User: The target is a bacterial arsenate reductase: MLTVYGISNCDTIKKTLNWLKSNQMEFLFHDYKKQGVSRETIENWLSQTDWTTLVNKAGTTFKALSDEQKAAIVDSQSALELMLEKPSLIKRPVIENSGKIVKIGWKPEGL

The starting binder is a nanobody: QVQLQESGGGLVQPGGSLRLSCAASGTIFLSENVGWYRQAPGKERELVASIFFGILPLYAESVEGRFTISRDNVKNTLYLQMNSLKPEDTAMYYCRDRDSGSWGQGTQVTVSS

This is the structural model for those sequences.
Amino acid sequence: MLTVYGISNCDTIKKTLNWLKSNQMEFLFHDYKKQGVSRETIENWLSQTDWTTLVNKAGTTFKALSDEQKAAIVDSQSALELMLEKPSLIKRPVIENSGKIVKIGWKPEGL
Amino acid sequence: QVQLQESGGGLVQPGGSLRLSCAASGTIFLSENVGWYRQAPGKERELVASIFFGILPLYAESVEGRFTISRDNVKNTLYLQMNSLKPEDTAMYYCRDRDSGSWGQGTQVTVSS
Repeated sequence: MLTVYGISNCDTIKKTLNWLKSNQMEFLFHDYKKQGVSRETIENWLSQTDWTTLVNKAGTTFKALSDEQKAAIVDSQSALELMLEKPSLIKRPVIENSGKIVKIGWKPEGL
Repeated sequence: QVQLQESGGGLVQPGGSLRLSCAASGTIFLSENVGWYRQAPGKERELVASIFFGILPLYAESVEGRFTISRDNVKNTLYLQMNSLKPEDTAMYYCRDRDSGSWGQGTQVTVSS
């Protein structure tokens, strides 16, 4: 079972979900802002990929962090705590199949 | 523009096997998101099997355990191995590059005694 994590009012996420539907794929959607994200979920991702791959440094949430907050993110544990507090820092989408990461960050072409 | 050509269809008895091929032409490679679809007479085209992001094979429930999707990136070719064929597998089979939206012309598979 595919699960797509992101934010429902994001253009990239809308395009991702529409692409999956148009290709007749089954999936669950998890909205970071409405539902939050559990520690266990982020820990599962960090067991599969580096924290620098998960954190969206190009987004407005990251850019709005103070210099002190940015300096505090130095390892997977500090990144985990910040992603729990501010799920919008997590790249979107994150696409899993039964707990295994399939894709981090994607925007379908032509939608 | 990706141009796709299917081959390997034909007439086969129930319980038989066929291997479909889908060749992408020119210098353009198949994307990471490719699939096989089929359309039986009087029915809508349906997803049979796909590869998601180059690594994850996904199957329709009706074909799981009998069909195997694979790709050969050197030959720029997508395959569908169809085993234990049943009359309900009779359809026109189409290859699709899901990122470009391109379809092949189709290859007919007919399963009858």

Where do they meet?

Reply: The target offers helix residues W19, L20 and N23, strand residues L2, I95, N97, V102 and K103, and loop residues including Q24, M25 and W106. The binder faces them with its CDR loops and part of its framework, numbered sequentially rather than by an antibody scheme. All structures and outcomes here are computed, and real binding may differ. Each variant is compared with the reference, the best design so far.

User: Is R96Q predicted to help or harm binding?

Reply: It harms it greatly. The binder's R96, in CDR3, hydrogen-bonds to the target's N23. Glutamine can also form hydrogen bonds, but the variant has no reliable bound arrangement, so arginine's reach or charge may matter.

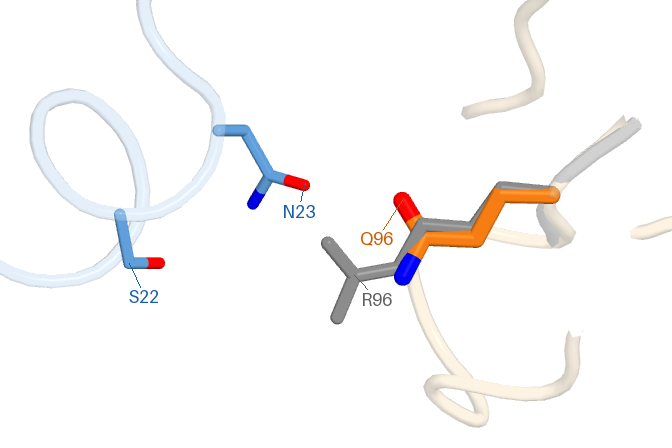
R96Q laid onto the reference pose beside the target's S22 and N23, with the old side chain gray, the new one orange and target residues blue. Throughout, dashed lines are the polar contacts of just the one model drawn; the text goes by what most predictions agree on, which may be fewer bonds.

User: If the binder carried F53W, would its predicted binding get stronger?

Reply: No, it would weaken sharply. F53, in CDR2, rests against the target's V102, K103 and W106. With tryptophan the binder cannot be placed with any certainty, perhaps because the double ring is too bulky there.

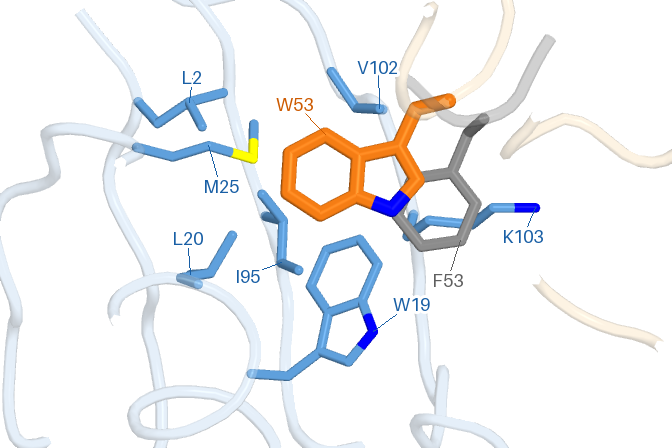
F53W with target residues including I95, V102 and K103.

User: Suppose F53S were present. Would you expect a poorer binder?

Reply: Yes, a far poorer one, with no dependable docking. Small, polar serine probably leaves bare the nonpolar surface that phenylalanine covers on the target's V102, K103 and W106.

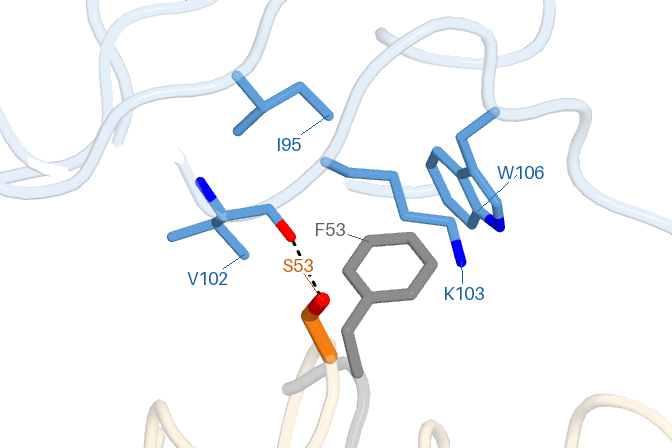
F53S with the target's I95, V102, K103 and W106.

User: Does L58T help or harm in the predictions?

Reply: It harms badly. L58, in CDR2, only grazes the target's L2 and M25, yet threonine leaves the complex uncertain. So light a contact hardly explains this, though leucine may help shelter the hydrophobic patch.

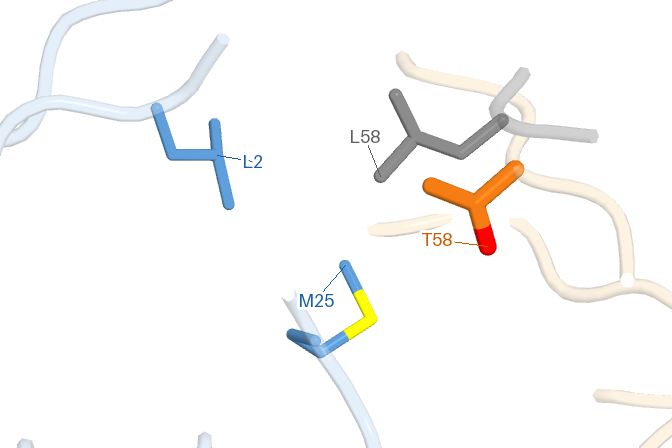
L58T with the target's L2 and M25.

User: Would N33S strengthen the modelled binding?

Reply: No, it would weaken it greatly. N33, in CDR1, lies against the target's W19, and with serine no convincing complex emerges. The shorter side chain may fail to reach that ring.

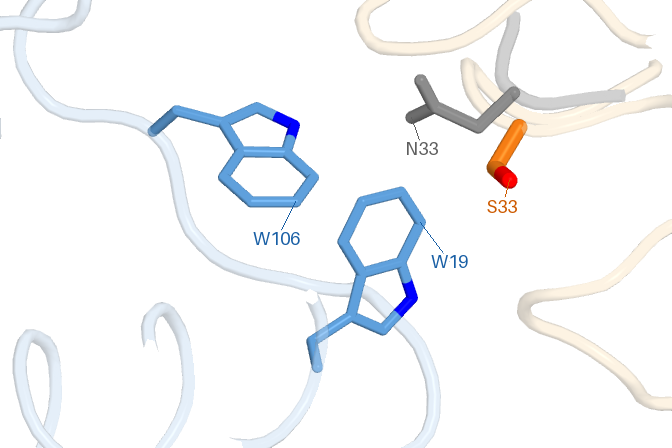
N33S with the target's W19 and W106.

User: With L56Y, is the binder expected to be poorer?

Reply: Yes, much poorer. L56, in CDR2, leans on the target's N97. Tyrosine leaves the docking unresolved, suggesting that its large, rigid ring fits less well than leucine.

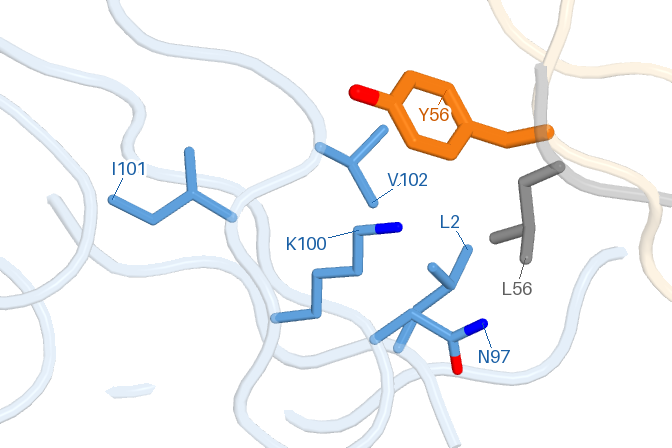
L56Y with target residues including L2, N97 and V102.

User: Is V34M a predicted help or harm?

Reply: A large harm, with no trustworthy placement of the binder. V34, in CDR1, has no lasting contact with the target, so contacts give no explanation. Methionine might disturb the nanobody's own packing.

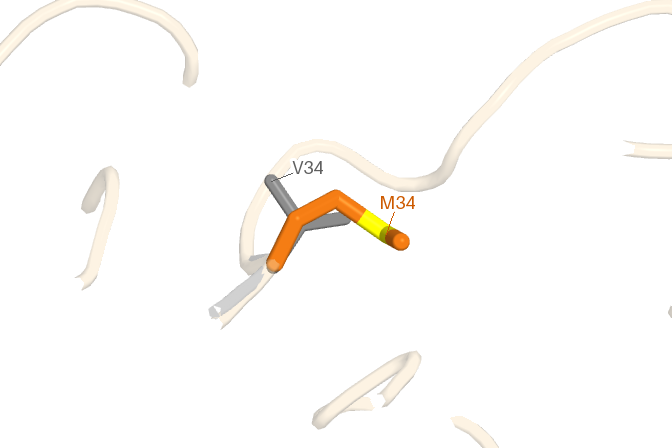
V34M laid onto the reference pose, with no target residue close enough to draw.

User: Would predicted binding get stronger with F52V?

Reply: No, far weaker. The ring of F52, in CDR2, nestles among the target's L2, W19, L20, M25, I95 and V102. Valine is hydrophobic too, but probably too small to fill this pocket, and the binding mode becomes uncertain.

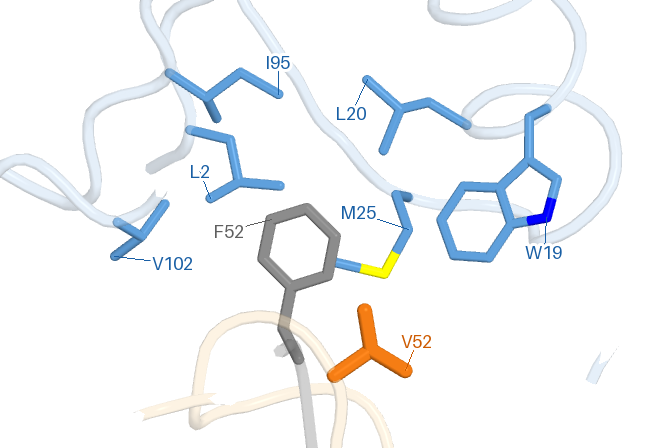
F52V with the target's L2, W19, L20, M25, I95 and V102.

User: Suppose R98Y were present. Is the modelled binder poorer?

Reply: Yes, poorer. R98, in CDR3, lies along the target's W19, N23 and M25 and has a backbone hydrogen bond with W19. Tyrosine keeps the packing but loses that bond. The binder's F53 gains the target's I95, but its F52 loses I95 and V102, and its R96 no longer bonds to N23. Tyrosine seems to unsettle the wider interface.

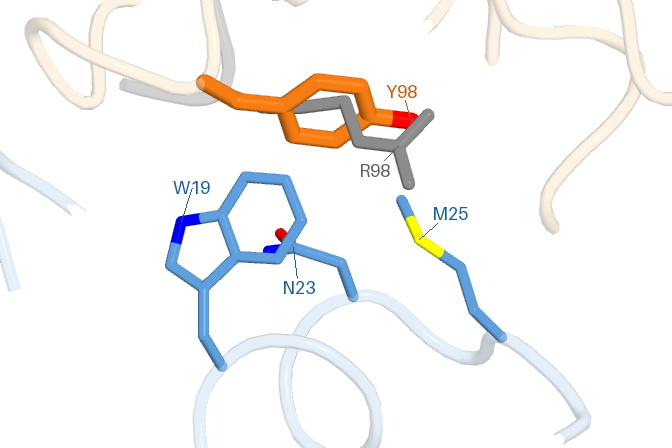
R98Y with the target's W19, N23 and M25.

User: Is R96I expected to help or harm?

Reply: It harms severely, leaving no credible complex. Isoleucine's side chain cannot hydrogen-bond to the target's N23. Together with the glutamine result, this suggests the position needs a long, charged donor.

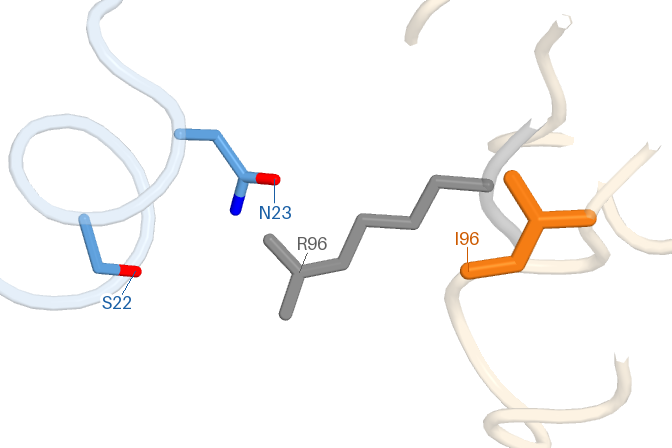
R96I with the target's S22 and N23.

User: If the binder carried L56R, would it be predicted to bind more strongly?

Reply: No, much more weakly. Arginine could in principle bond to the target's N97, which leucine simply touches, but the binder finds no settled position. A compact nonpolar group seems to suit this spot better.

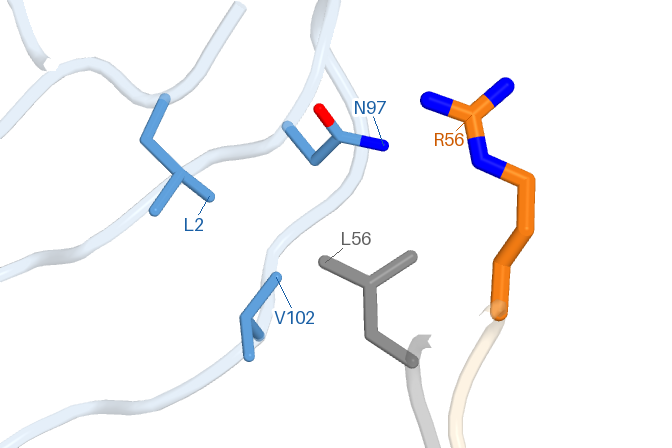
L56R laid onto the reference pose beside the target's L2, N97 and V102.

User: Would R98F make a poorer binder in the predictions?

Reply: No, one about as good, and the reference stays. Phenylalanine keeps the packing against the target's W19, N23 and M25, without the backbone bond to W19. The binder's F52 loses the target's I95, while framework residues R45 and L47 gain backbone hydrogen bonds with the target's Q24, possibly compensating. Arginine's charge appears dispensable here, and tyrosine's trouble may lie in its hydroxyl.

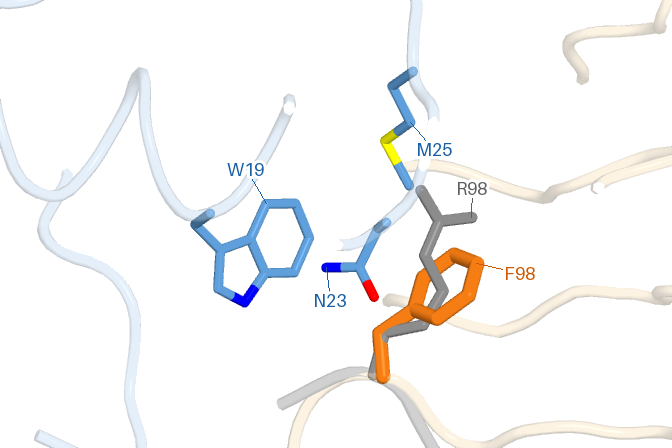
R98F with the target's W19, N23 and M25.

User: Does P57E help or harm predicted binding?

Reply: It helps, and this variant becomes the reference. Neither proline nor glutamate at this CDR2 position keeps in touch with the target, so contacts do not account for the gain. Removing proline's backbone constraint might let the binder's neighbouring L56 and L58 sit more comfortably.

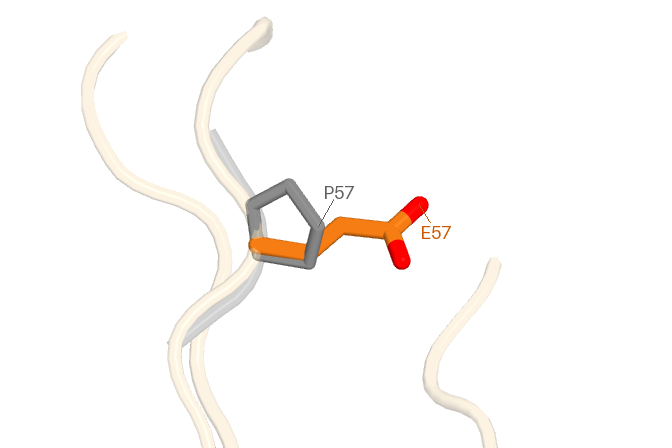
P57E, with no target residue close enough to draw.

User: Would adding L56I strengthen the computed binding?

Reply: No, it would weaken it greatly, and the docking becomes unreliable. Isoleucine matches leucine in size and hydrophobicity but branches nearer the backbone. With tyrosine and arginine also faring badly, leucine's particular shape probably matters beside the target's N97.

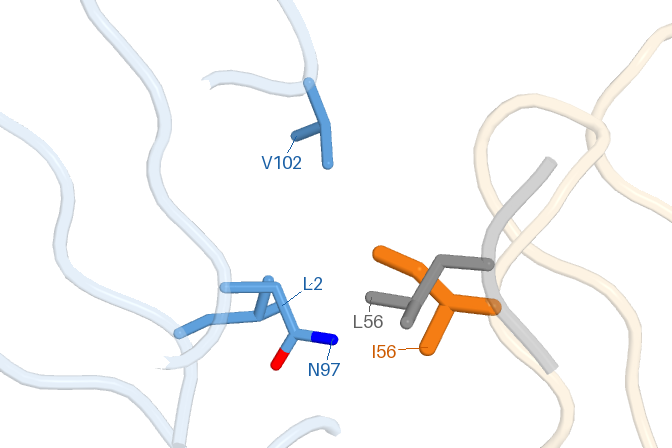
L56I with the target's L2, N97 and V102.

User: Suppose F53L were present. Would you expect a poorer binder?

Reply: No, a better one, and the reference now carries P57E+F53L. Leucine gives up the target's V102 but keeps K103 and W106, and the binder's F52 now reaches W106 too. A smaller hydrophobic side chain may let F52 settle more fully, which would also fit the loss with tryptophan.

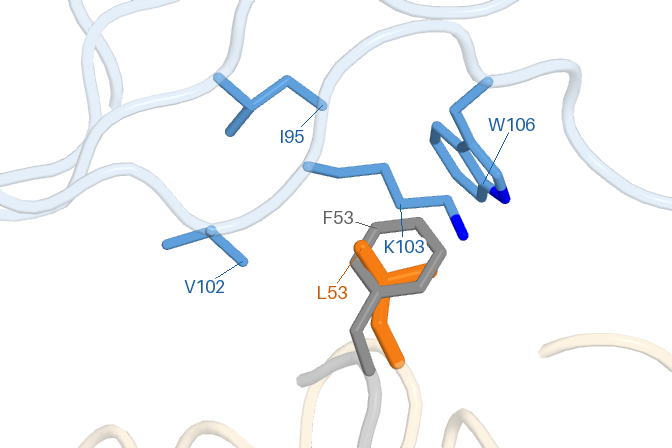
F53L with the target's I95, V102, K103 and W106.

User: Is R98M predicted to help or harm?

Reply: It helps, and joins the reference. By now arginine lacks its backbone bond and only lies against the target's W19, N23 and M25. Methionine keeps the same partners, so the contacts alone do not explain the gain. Its flexible, uncharged chain plausibly suits W19 and M25 better than a charge or a rigid ring.

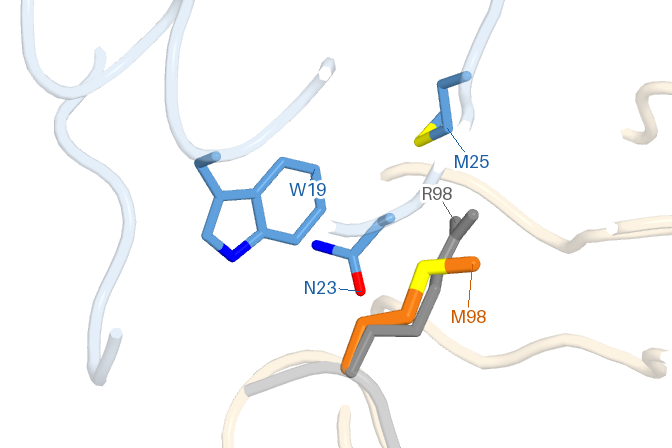
R98M with the target's W19, N23 and M25.

User: With F29S, would modelled binding get stronger?

Reply: No, it would stay about the same, and the edit is not kept. This CDR1 position has no persistent target contact with either side chain, so the ring probably adds little to the interface.

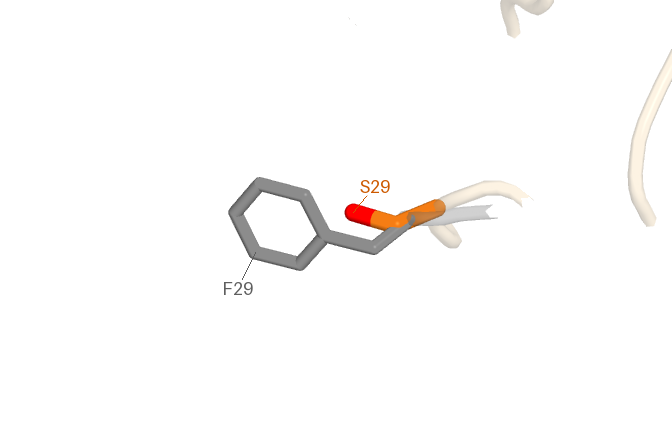
F29S, with no target residue close enough to draw.

User: Would F52G leave the binder poorer in the predictions?

Reply: Yes, far poorer, with no well-defined complex. Glycine removes the whole side chain from the target's hydrophobic pocket, including the newer contact with W106. As with valine, the likely cause is unfilled space.

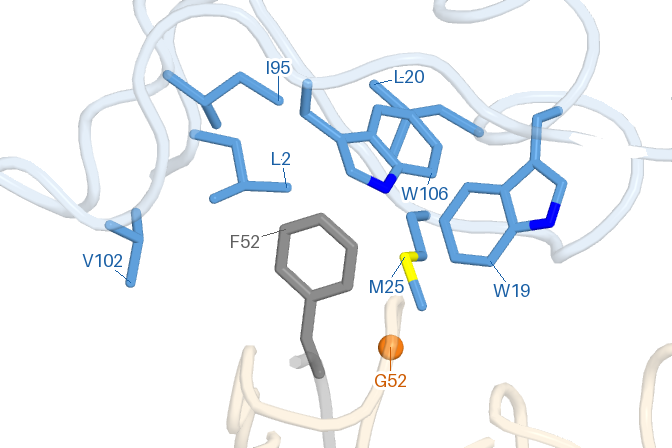
F52G with the target's L2, W19, L20, M25, I95, V102 and W106.

User: Is L53S expected to help or harm?

Reply: It harms, so leucine stays. Where leucine presses against the target's K103 and W106, serine merely brushes V102 and K103. The binder's F52 also loses the target's L20. A new salt bridge from the binder's E32 to the target's K103 apparently cannot replace the lost packing. Unlike the earlier serine variant, this one still docks, perhaps helped by E57 or M98.

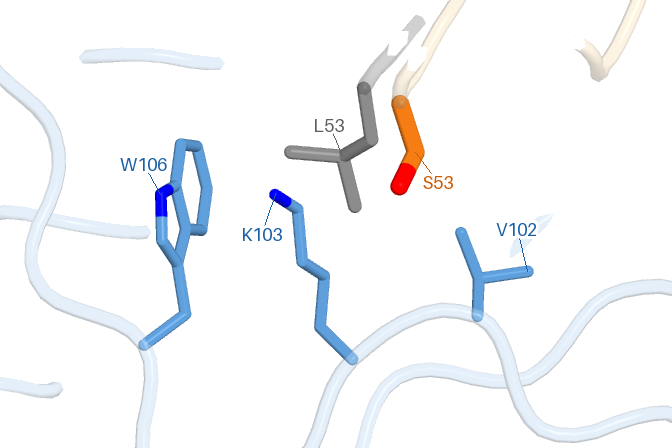
L53S with the target's V102, K103 and W106.

User: Which design is best overall?

Reply: The one with F53L+P57E+R98M, which has a confidently modelled interface and is predicted to bind far better than the start: QVQLQESGGGLVQPGGSLRLSCAASGTIFLSENVGWYRQAPGKERELVASIFLGILELYAESVEGRFTISRDNVKNTLYLQMNSLKPEDTAMYYCRDMDSGSWGQGTQVTVSS

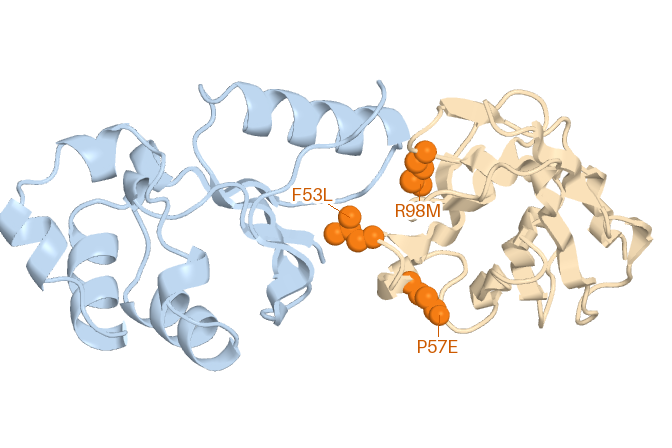
The whole final complex, target pale blue and binder pale orange, with the side chains that differ from the start as orange spheres.

User: What does this target want from a binder?

Reply: The predictions favor a closely fitted hydrophobic centre. The binder's F52 supplies a large ring for the target's pocket of L2, W19, L20, M25, I95, V102 and W106. Around it, they favor leucine at binder position 53 against the target's K103 and W106, at 56 against N97 and V102, and at 58 against L2. Flexible, nonpolar methionine does best at 98, along the target's W19, N23 and M25.

Polar residues complete the site. The binder's N33 meets the target's W19, its R96 and Y37 hydrogen-bond to the target's N23, and its R45 and L47 engage the target's Q24, though Y37, R45 and L47 are untested by edits. Away from the contacts, glutamate is preferred to proline at binder position 57.

The predictions argue against shrinking the binder's F52 or N33, replacing its R96 or L56, or putting serine or tryptophan at 53, threonine at 58, tyrosine at 98 or methionine at 34.